# Side-chain swaps in a minibinder against a phosphate ABC transporter substrate-binding protein

The target was the phosphate ABC transporter substrate-binding protein from Alteromonadales.

Target sequence: MNRYLYLLILCFLGPVKTAMANDALIIVANTPDASIQLTRQQVRNLFMGGALSYDLNAVALPPENHTRVLFNTKVVGLTESRIQSYWAQMRFTGRKKAPKEINNEQQVLEYLKTHQGSIGYLPAGMPLPDELTVVYQIN

Starting binder: SLQDEREYAVLMLLAFENIAELVKTKGYKDNKKLIDDIRDIIAHAKKEFPEQEKELNEVLAIVDNVAKDSAPEVLKYAERLIAKWEKIIDQ

This is the structural model for those sequences.
Amino acid sequence: MNRYLYLLILCFLGPVKTAMANDALIIVANTPDASIQLTRQQVRNLFMGGALSYDLNAVALPPENHTRVLFNTKVVGLTESRIQSYWAQMRFTGRKKAPKEINNEQQVLEYLKTHQGSIGYLPAGMPLPDELTVVYQIN
Amino acid sequence: SLQDEREYAVLMLLAFENIAELVKTKGYKDNKKLIDDIRDIIAHAKKEFPEQEKELNEVLAIVDNVAKDSAPEVLKYAERLIAKWEKIIDQ
């Protein structure tokens, strides 16, 4: 194999790993059971106020945040306006509340560290303390 | 539209995932909140997708059957429909 071809392959591979991590998401919980793994359907159910919400309290990033846009697209499958319409109707019934909104990813991480029973979404590649569990990951 | 079909599928997934949890819990009488939550999702879907009213009323009938009876075959049916709608949202 030509040494210039080998060097081009090495240069080409170097940045790809970092770029792919920028769009990947992790769903992170503060839970005593570190073996919990969720499906996309279960995560969607939790964040939309379904049956699993009794055990875990979801927190969200605010509208227009880039990580929230990725979460809505990849995990929920609804636009922001559909999600807002959904919660407007659920709030009218008085039985459900939208997830608490926390201003940015670092503050979500700090909230999760300090609130047992909390679950949130973050960009993949954020350093996580040992007490937090990745319960779902999507690229 | 394709986007409308995908968003309808998301609401159906939410409804059927909650129906599956209702069947699994064995405590249907003690799950009034879960039953009300399922009905709220369906009511929202009727508002957003009025052309789907016939299918949405069939889903309400499934909820009513589960609320009255334990029906293990409803769980298999719900899981099959979840798989169908996941395919639609992944297109």

All the structures and outcomes described here were computed, and none was measured in an experiment.

Step 1. E17M, in helix 1 of the binder, improved predicted binding over the starting design. The glutamate had rested against target Q41 and formed a salt bridge with target R44. Methionine gave up the bridge and lay across both Q41 and Q42, while binder E48 lost a hydrogen bond to target S85. A flexible, nonpolar side chain apparently suited these glutamines well enough to outweigh the lost polar contacts. The M17 design became the incumbent.

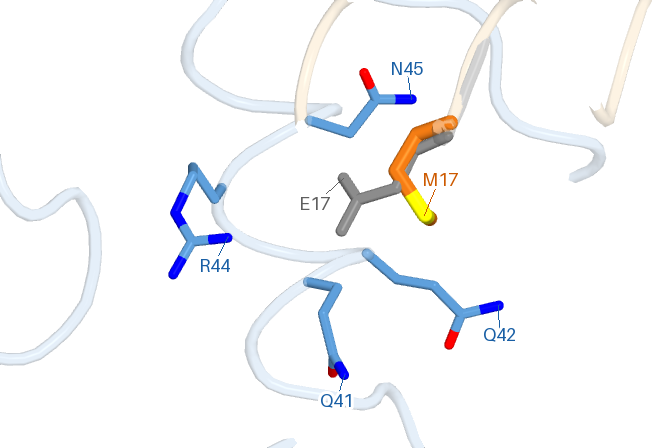
Binder E17M beside target Q41, Q42, R44 and N45, with the old side chain in gray, the new one in orange and the target residues in blue. The close-ups each come from a single predicted structure, whose polar contacts are dashed; only those that persist from model to model count as bonds in the text.

Step 2. F49V, in a binder loop, left predicted binding essentially unchanged. The phenylalanine had leaned on target R82, whereas valine found no lasting contact and the binder shifted. Binder L11 now met target L78 and R82, and binder L14 traded target R44 for Y86. Binder D4 lost its salt bridge to R82, and binder M17 left target Q41. The gains may have balanced the losses, and the incumbent kept F49.

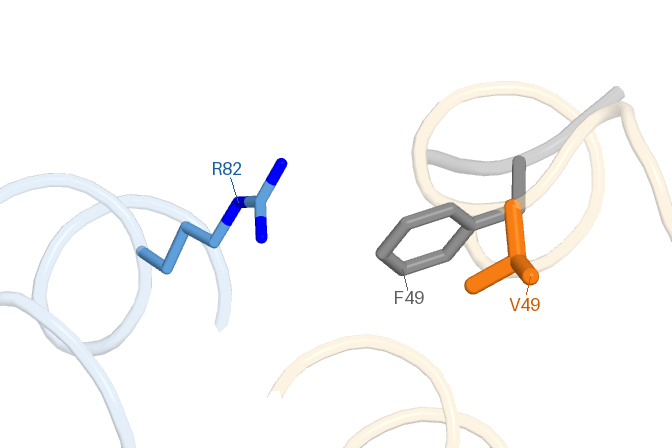
Binder F49V with target R82.

Step 3. With N18S in helix 1, predicted affinity stayed about the same. The asparagine had hydrogen-bonded to target N45 and the backbone of target A51, but the shorter serine only grazed N45. Binder E21 moved from A51 to target L52, and binder D37 gained contact with A51 and a salt bridge to target K96, which may have made up for the missing hydrogen bonds. N18 was retained.

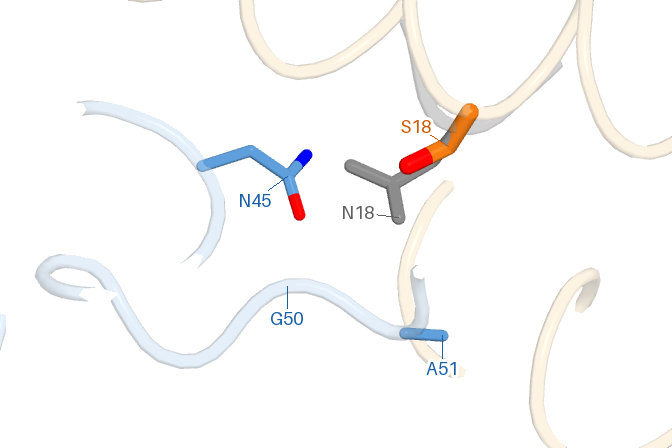
Binder N18S near target N45, G50 and A51.

Step 4. The loop swap F49E sharply reduced predicted binding. The ring's contact with target R82 disappeared, the glutamate found no steady partner, and the binder took up a different pose. Valine had given up the same contact without a penalty, so losing the ring was not a sufficient explanation. More likely, a negative charge at this position was incompatible with the original arrangement, despite the nearby arginine. The swap was dropped.

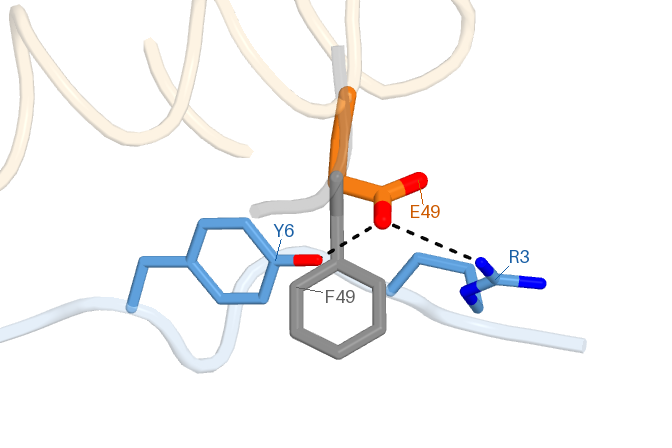
Binder F49E with target R3 and Y6, the old binder superimposed on the new pose.

Step 5. H44F, in helix 2, was expected to enhance affinity. The histidine had sat against S85, Y86 and Q89 on a target helix. Phenylalanine kept those neighbors and also reached target R82, against which binder E48 now packed as well. The larger, less polar ring plausibly covered this face of the helix more fully. F44 joined M17 in the incumbent.

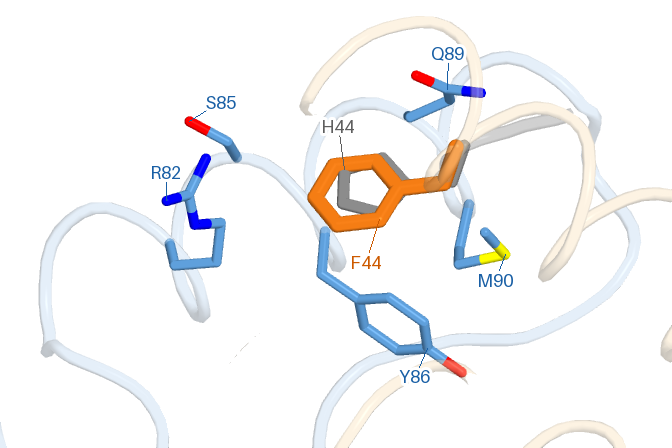
Binder H44F among target R82, S85, Y86, Q89 and M90.

Step 6. D37Y, also in helix 2, made no appreciable difference to predicted binding. Where the aspartate had simply touched target K96, tyrosine lay against target G49, G50, M90 and K96 and hydrogen-bonded to target Y86 and the backbone of target M48 and G50. The contacts did not explain why so much added interaction brought no benefit. The incumbent kept D37.

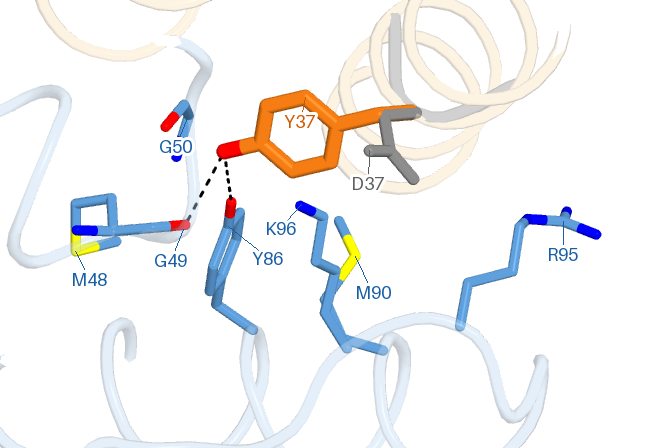
Binder D37Y with target M48, G49, G50, Y86, M90, R95 and K96.

Step 7. Predicted binding was effectively unchanged by E48D in helix 2. The glutamate had both packed against target R82 and formed a salt bridge with it. Aspartate, shorter by a methylene group, kept only the bridge, and binder D4 lost its own bridge to that arginine. Either acid seemed able to supply the charge pairing, with the extra packing counting for little. E48 stayed.

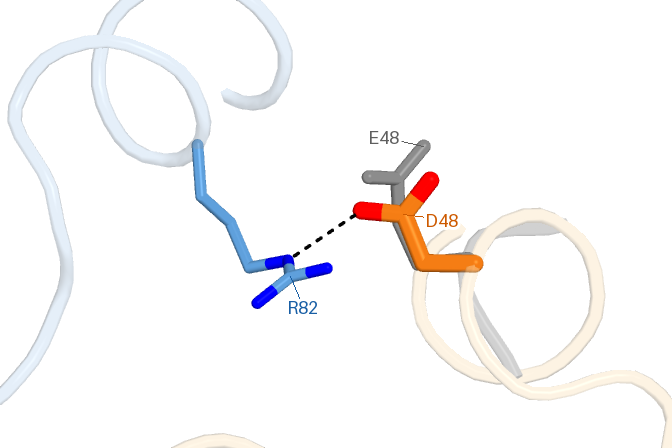
Binder E48D beside target R82.

Step 8. D36P, in the same helix, had little effect on predicted affinity. Like the aspartate, proline rested against target R95, and its backbone also hydrogen-bonded to that residue. Next door, binder D37 gained a salt bridge to R95. Proline lacks the amide hydrogen used in helical bonding and often strains a helix, but any such cost appeared to be small or offset here. The swap was not carried forward.

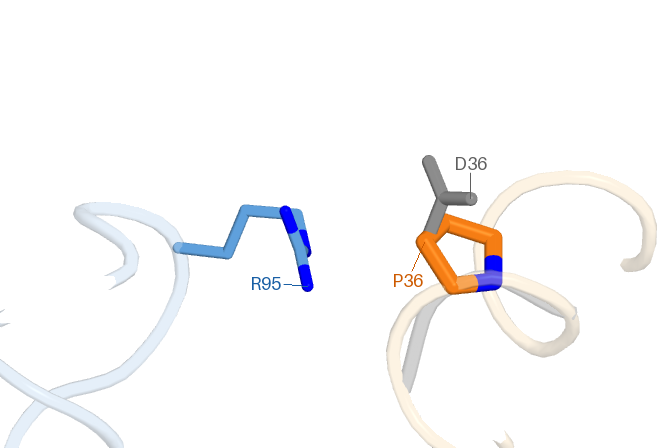
Binder D36P beside target R95.

Step 9. D37S left predicted binding about where it was. Serine replaced the aspartate's packing against target K96 with hydrogen bonds to that lysine, through both its side chain and its backbone. An acid, a large aromatic and a small alcohol had now fared alike at this helix 2 position, suggesting that little depended on its side chain. D37 again remained.

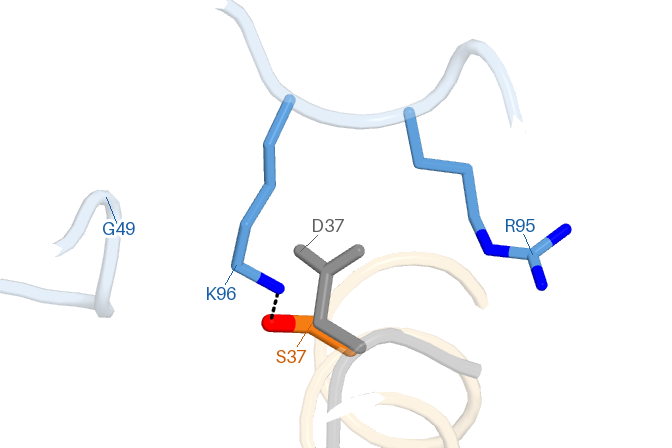
Binder D37S near target G49, R95 and K96.

Step 10. L13N, in helix 1, enhanced predicted affinity. The leucine had only brushed target R44, whereas asparagine hydrogen-bonded to it. An amide oxygen is a good acceptor for an arginine's guanidinium group, which probably accounted for the gain. Elsewhere, binder M17 reached target N45 and binder D37 formed a salt bridge with target R95, while target R82 lost its bridge to binder D4 and its packing with binder E48. The incumbent now carried N13, M17 and F44.

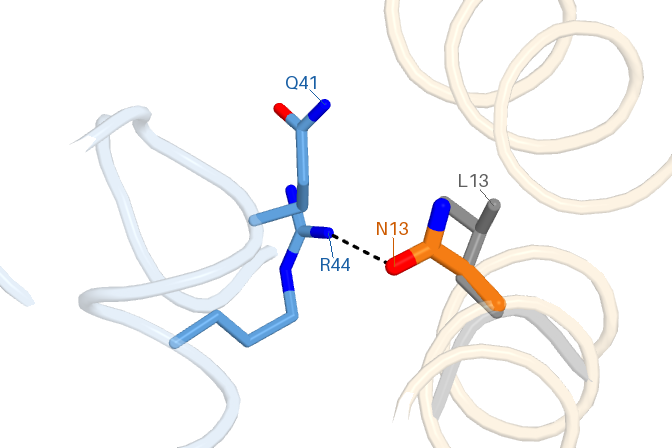
Binder L13N with target Q41 and R44.

Step 11. The charge reversal D69K was neutral for predicted binding. Neither aspartate nor lysine made a persistent contact with the target from this binder loop, so the position was presumably too far from the interface for its charge to matter. The incumbent stood.

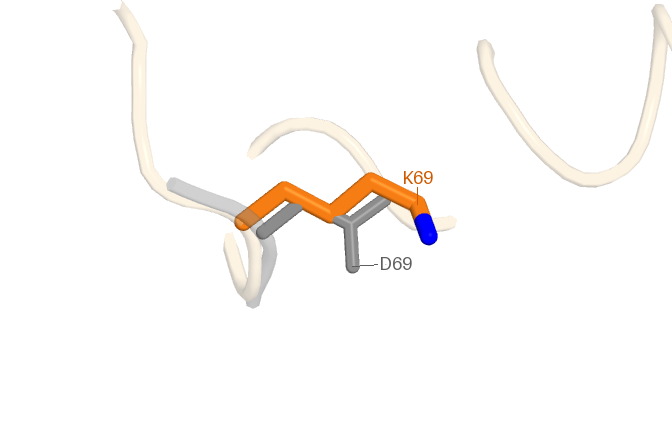
Binder D69K, with no target residue close enough to be drawn.

Step 12. N18T, in helix 1, was expected to reduce affinity. Threonine lost the asparagine's hydrogen bonds to target N45 and the A51 backbone, and scarcely reached N45. Binder K33 and D37 replaced binder E21 against A51, with D37 hydrogen-bonding to its backbone and abandoning target R95, and binder M17 slipped off N45. Serine had lost the same hydrogen bonds at no apparent cost, though in an earlier incumbent, so the penalty may have come from threonine's branched shape or from the rearrangement around it. N18 was kept.

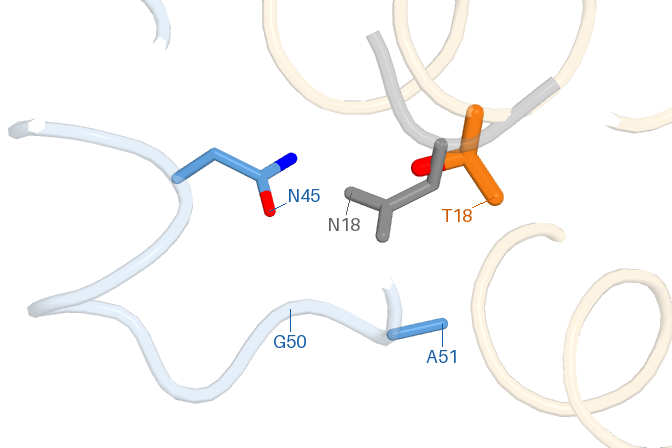
Binder N18T near target N45, G50 and A51.

Step 13. Predicted binding was reduced by I89D in helix 4. The isoleucine had made only glancing contact with target R40 and R44. Aspartate formed salt bridges with both, its backbone hydrogen-bonded to R40, and binder V10 came against R44. However, binder E86 lost its bridges to the same arginines. The new acid seemed mainly to displace an existing one, perhaps at a further cost because aspartate is a poor helix former. The incumbent retained I89.

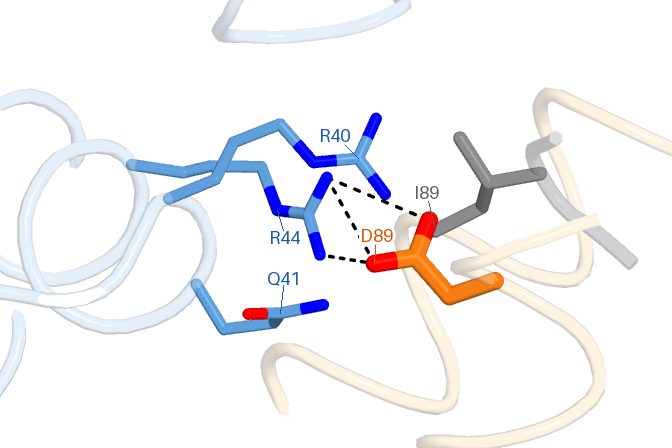
Binder I89D with target R40, Q41 and R44.

Step 14. M17Q, in helix 1, lowered predicted affinity. Methionine had spanned target Q41, Q42 and N45, while glutamine touched only Q41 and N45. The salt bridge from binder D37 to target R95 also went. Glutamate and glutamine had both missed Q42 and both fared worse than methionine, which pointed to a preference for nonpolar packing across this patch. M17 stayed.

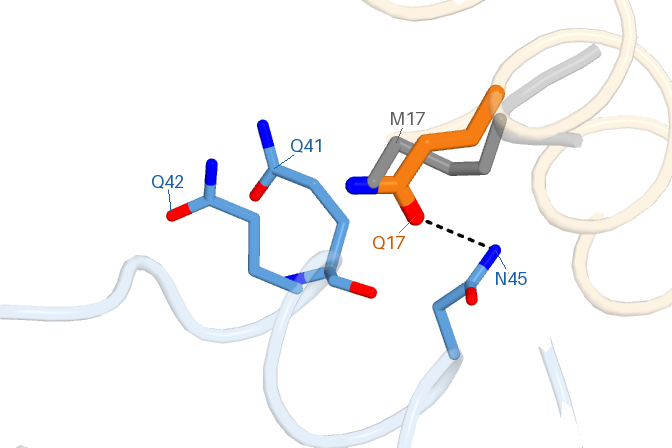
Binder M17Q beside target Q41, Q42 and N45.

Step 15. With V10Y in helix 1, predicted binding was reduced. The valine had nestled against target V76, G77 and L78. Tyrosine kept V76 and G77 but exchanged L78 for target R44, leaving binder L11 to meet L78. Binder M17 lost target N45, and binder D37 lost its bridge to target R95. The ring was probably too bulky for a site that a compact aliphatic residue fitted, and it was not kept.

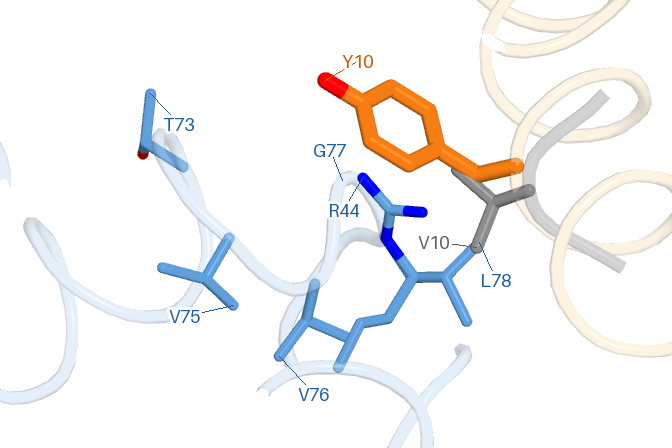
Binder V10Y among target R44, T73, V75, V76, G77 and L78.

Step 16. N13G was expected to reduce affinity. With no side chain, glycine lost the hydrogen bond to target R44 and had no stable contact left, and binder D37 again lost its bridge to target R95. Glycine may also have loosened helix 1. Still, leucine favors helices and had likewise fared worse than asparagine, so the missing hydrogen bond was the simplest shared explanation. N13 remained in the incumbent.

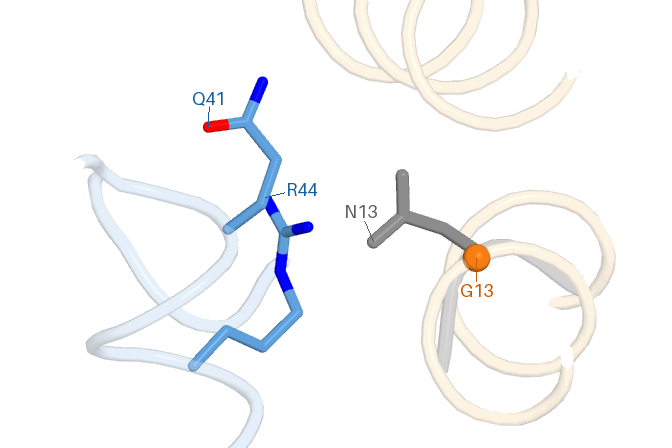
Binder N13G with target Q41 and R44.

Step 17. F44K, in helix 2, left predicted binding roughly unchanged. The ring had covered target R82, S85, Y86 and Q89, whereas lysine hydrogen-bonded to S85 and lay along Q89. Binder D4 regained its bridge to R82, and binder R6 and L11 met target G77 and Y86, respectively. Against that, binder E48 and F49 lost their hold on R82, and binder E7 lost its hydrogen bond to the backbone of target T79. An aromatic ring was evidently not essential, perhaps because the new contacts compensated. The incumbent kept F44.

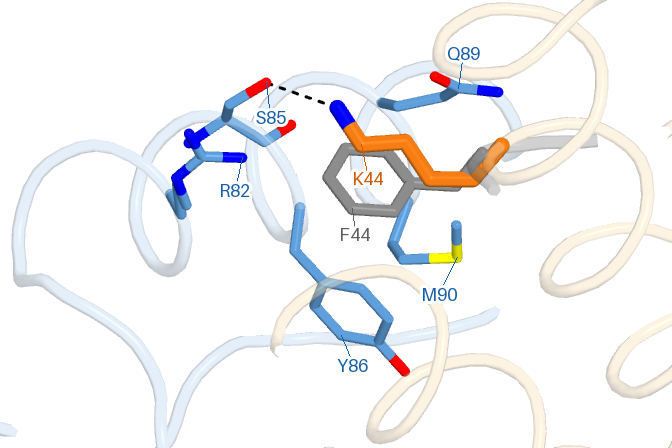
Binder F44K among target R82, S85, Y86, Q89 and M90.

Step 18. E86W, in helix 4, reduced predicted binding. The glutamate had formed salt bridges with target R40 and R44 while resting against target Q41, and tryptophan preserved only the Q41 contact. A large neutral ring apparently could not replace a carboxylate beside these arginines, in keeping with the decline when I89D disrupted the same bridges. E86 was retained.

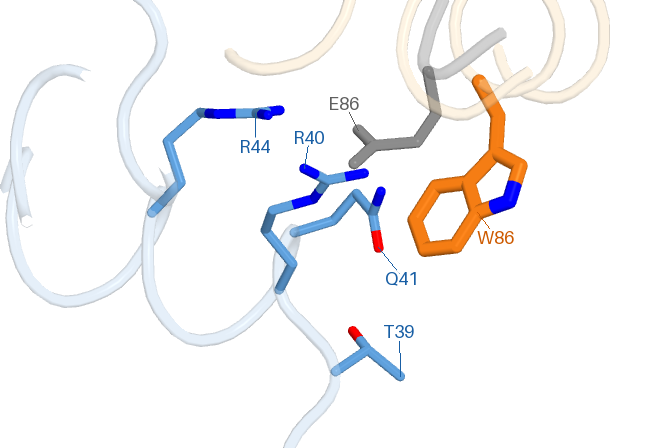
Binder E86W near target T39, R40, Q41 and R44.

The best design of the series combined L13N, E17M and H44F. Its predicted binding was greatly improved over that of the starting design, and its interface was modelled with confidence.

Final binder: SLQDEREYAVLMNLAFMNIAELVKTKGYKDNKKLIDDIRDIIAFAKKEFPEQEKELNEVLAIVDNVAKDSAPEVLKYAERLIAKWEKIIDQ

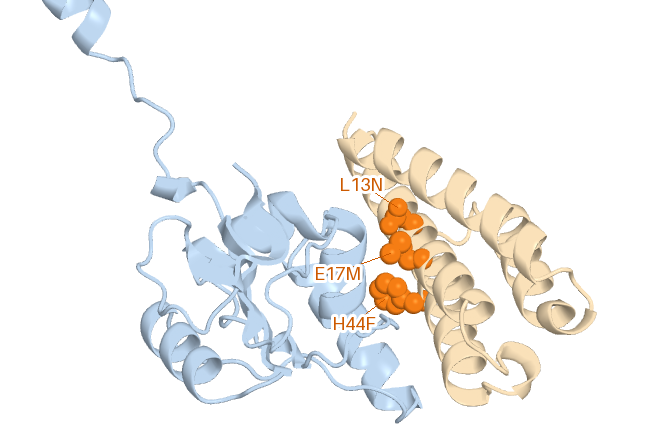
The whole final complex, with the target in pale blue, the binder in pale orange and the side chains that differ from the start as orange spheres.

Against this target, the predictions favored a binder that combined nonpolar packing with well-placed partners for the target's arginines. On binder helix 1, that meant a compact V10 against target V76, G77 and L78, a hydrogen-bond acceptor such as N13 for target R44, and a long, nonpolar M17 across target Q41, Q42 and N45. Binder N18 hydrogen-bonded to target N45 and A51, although serine was tolerated there. On helix 2, F44 suited the target surface from R82 to Q89 better than histidine did, and lysine did about as well as phenylalanine through different contacts.

Acidic side chains supplied the charge pairing: binder E86 with target R40 and R44, and either acid at binder position 48 with target R82. Binder E7, D40 and D90 also bridged to target R82, R95 and R40, respectively, and binder L14 lay against target N45, M48 and Y86, but these positions were never varied, so their preferences remained untested. Binder positions 36, 37 and 69 tolerated the swaps tried.

The predictions argued most strongly against glutamate at binder position 49, where either phenylalanine or valine served. They also disfavored a bulky ring at 10, leucine or glycine at 13, glutamate or glutamine at 17, threonine at 18, tryptophan at 86 and a competing acid at 89. Extra contacts alone did not reliably improve predicted binding, so each swap was best judged by what it displaced as well as by what it added.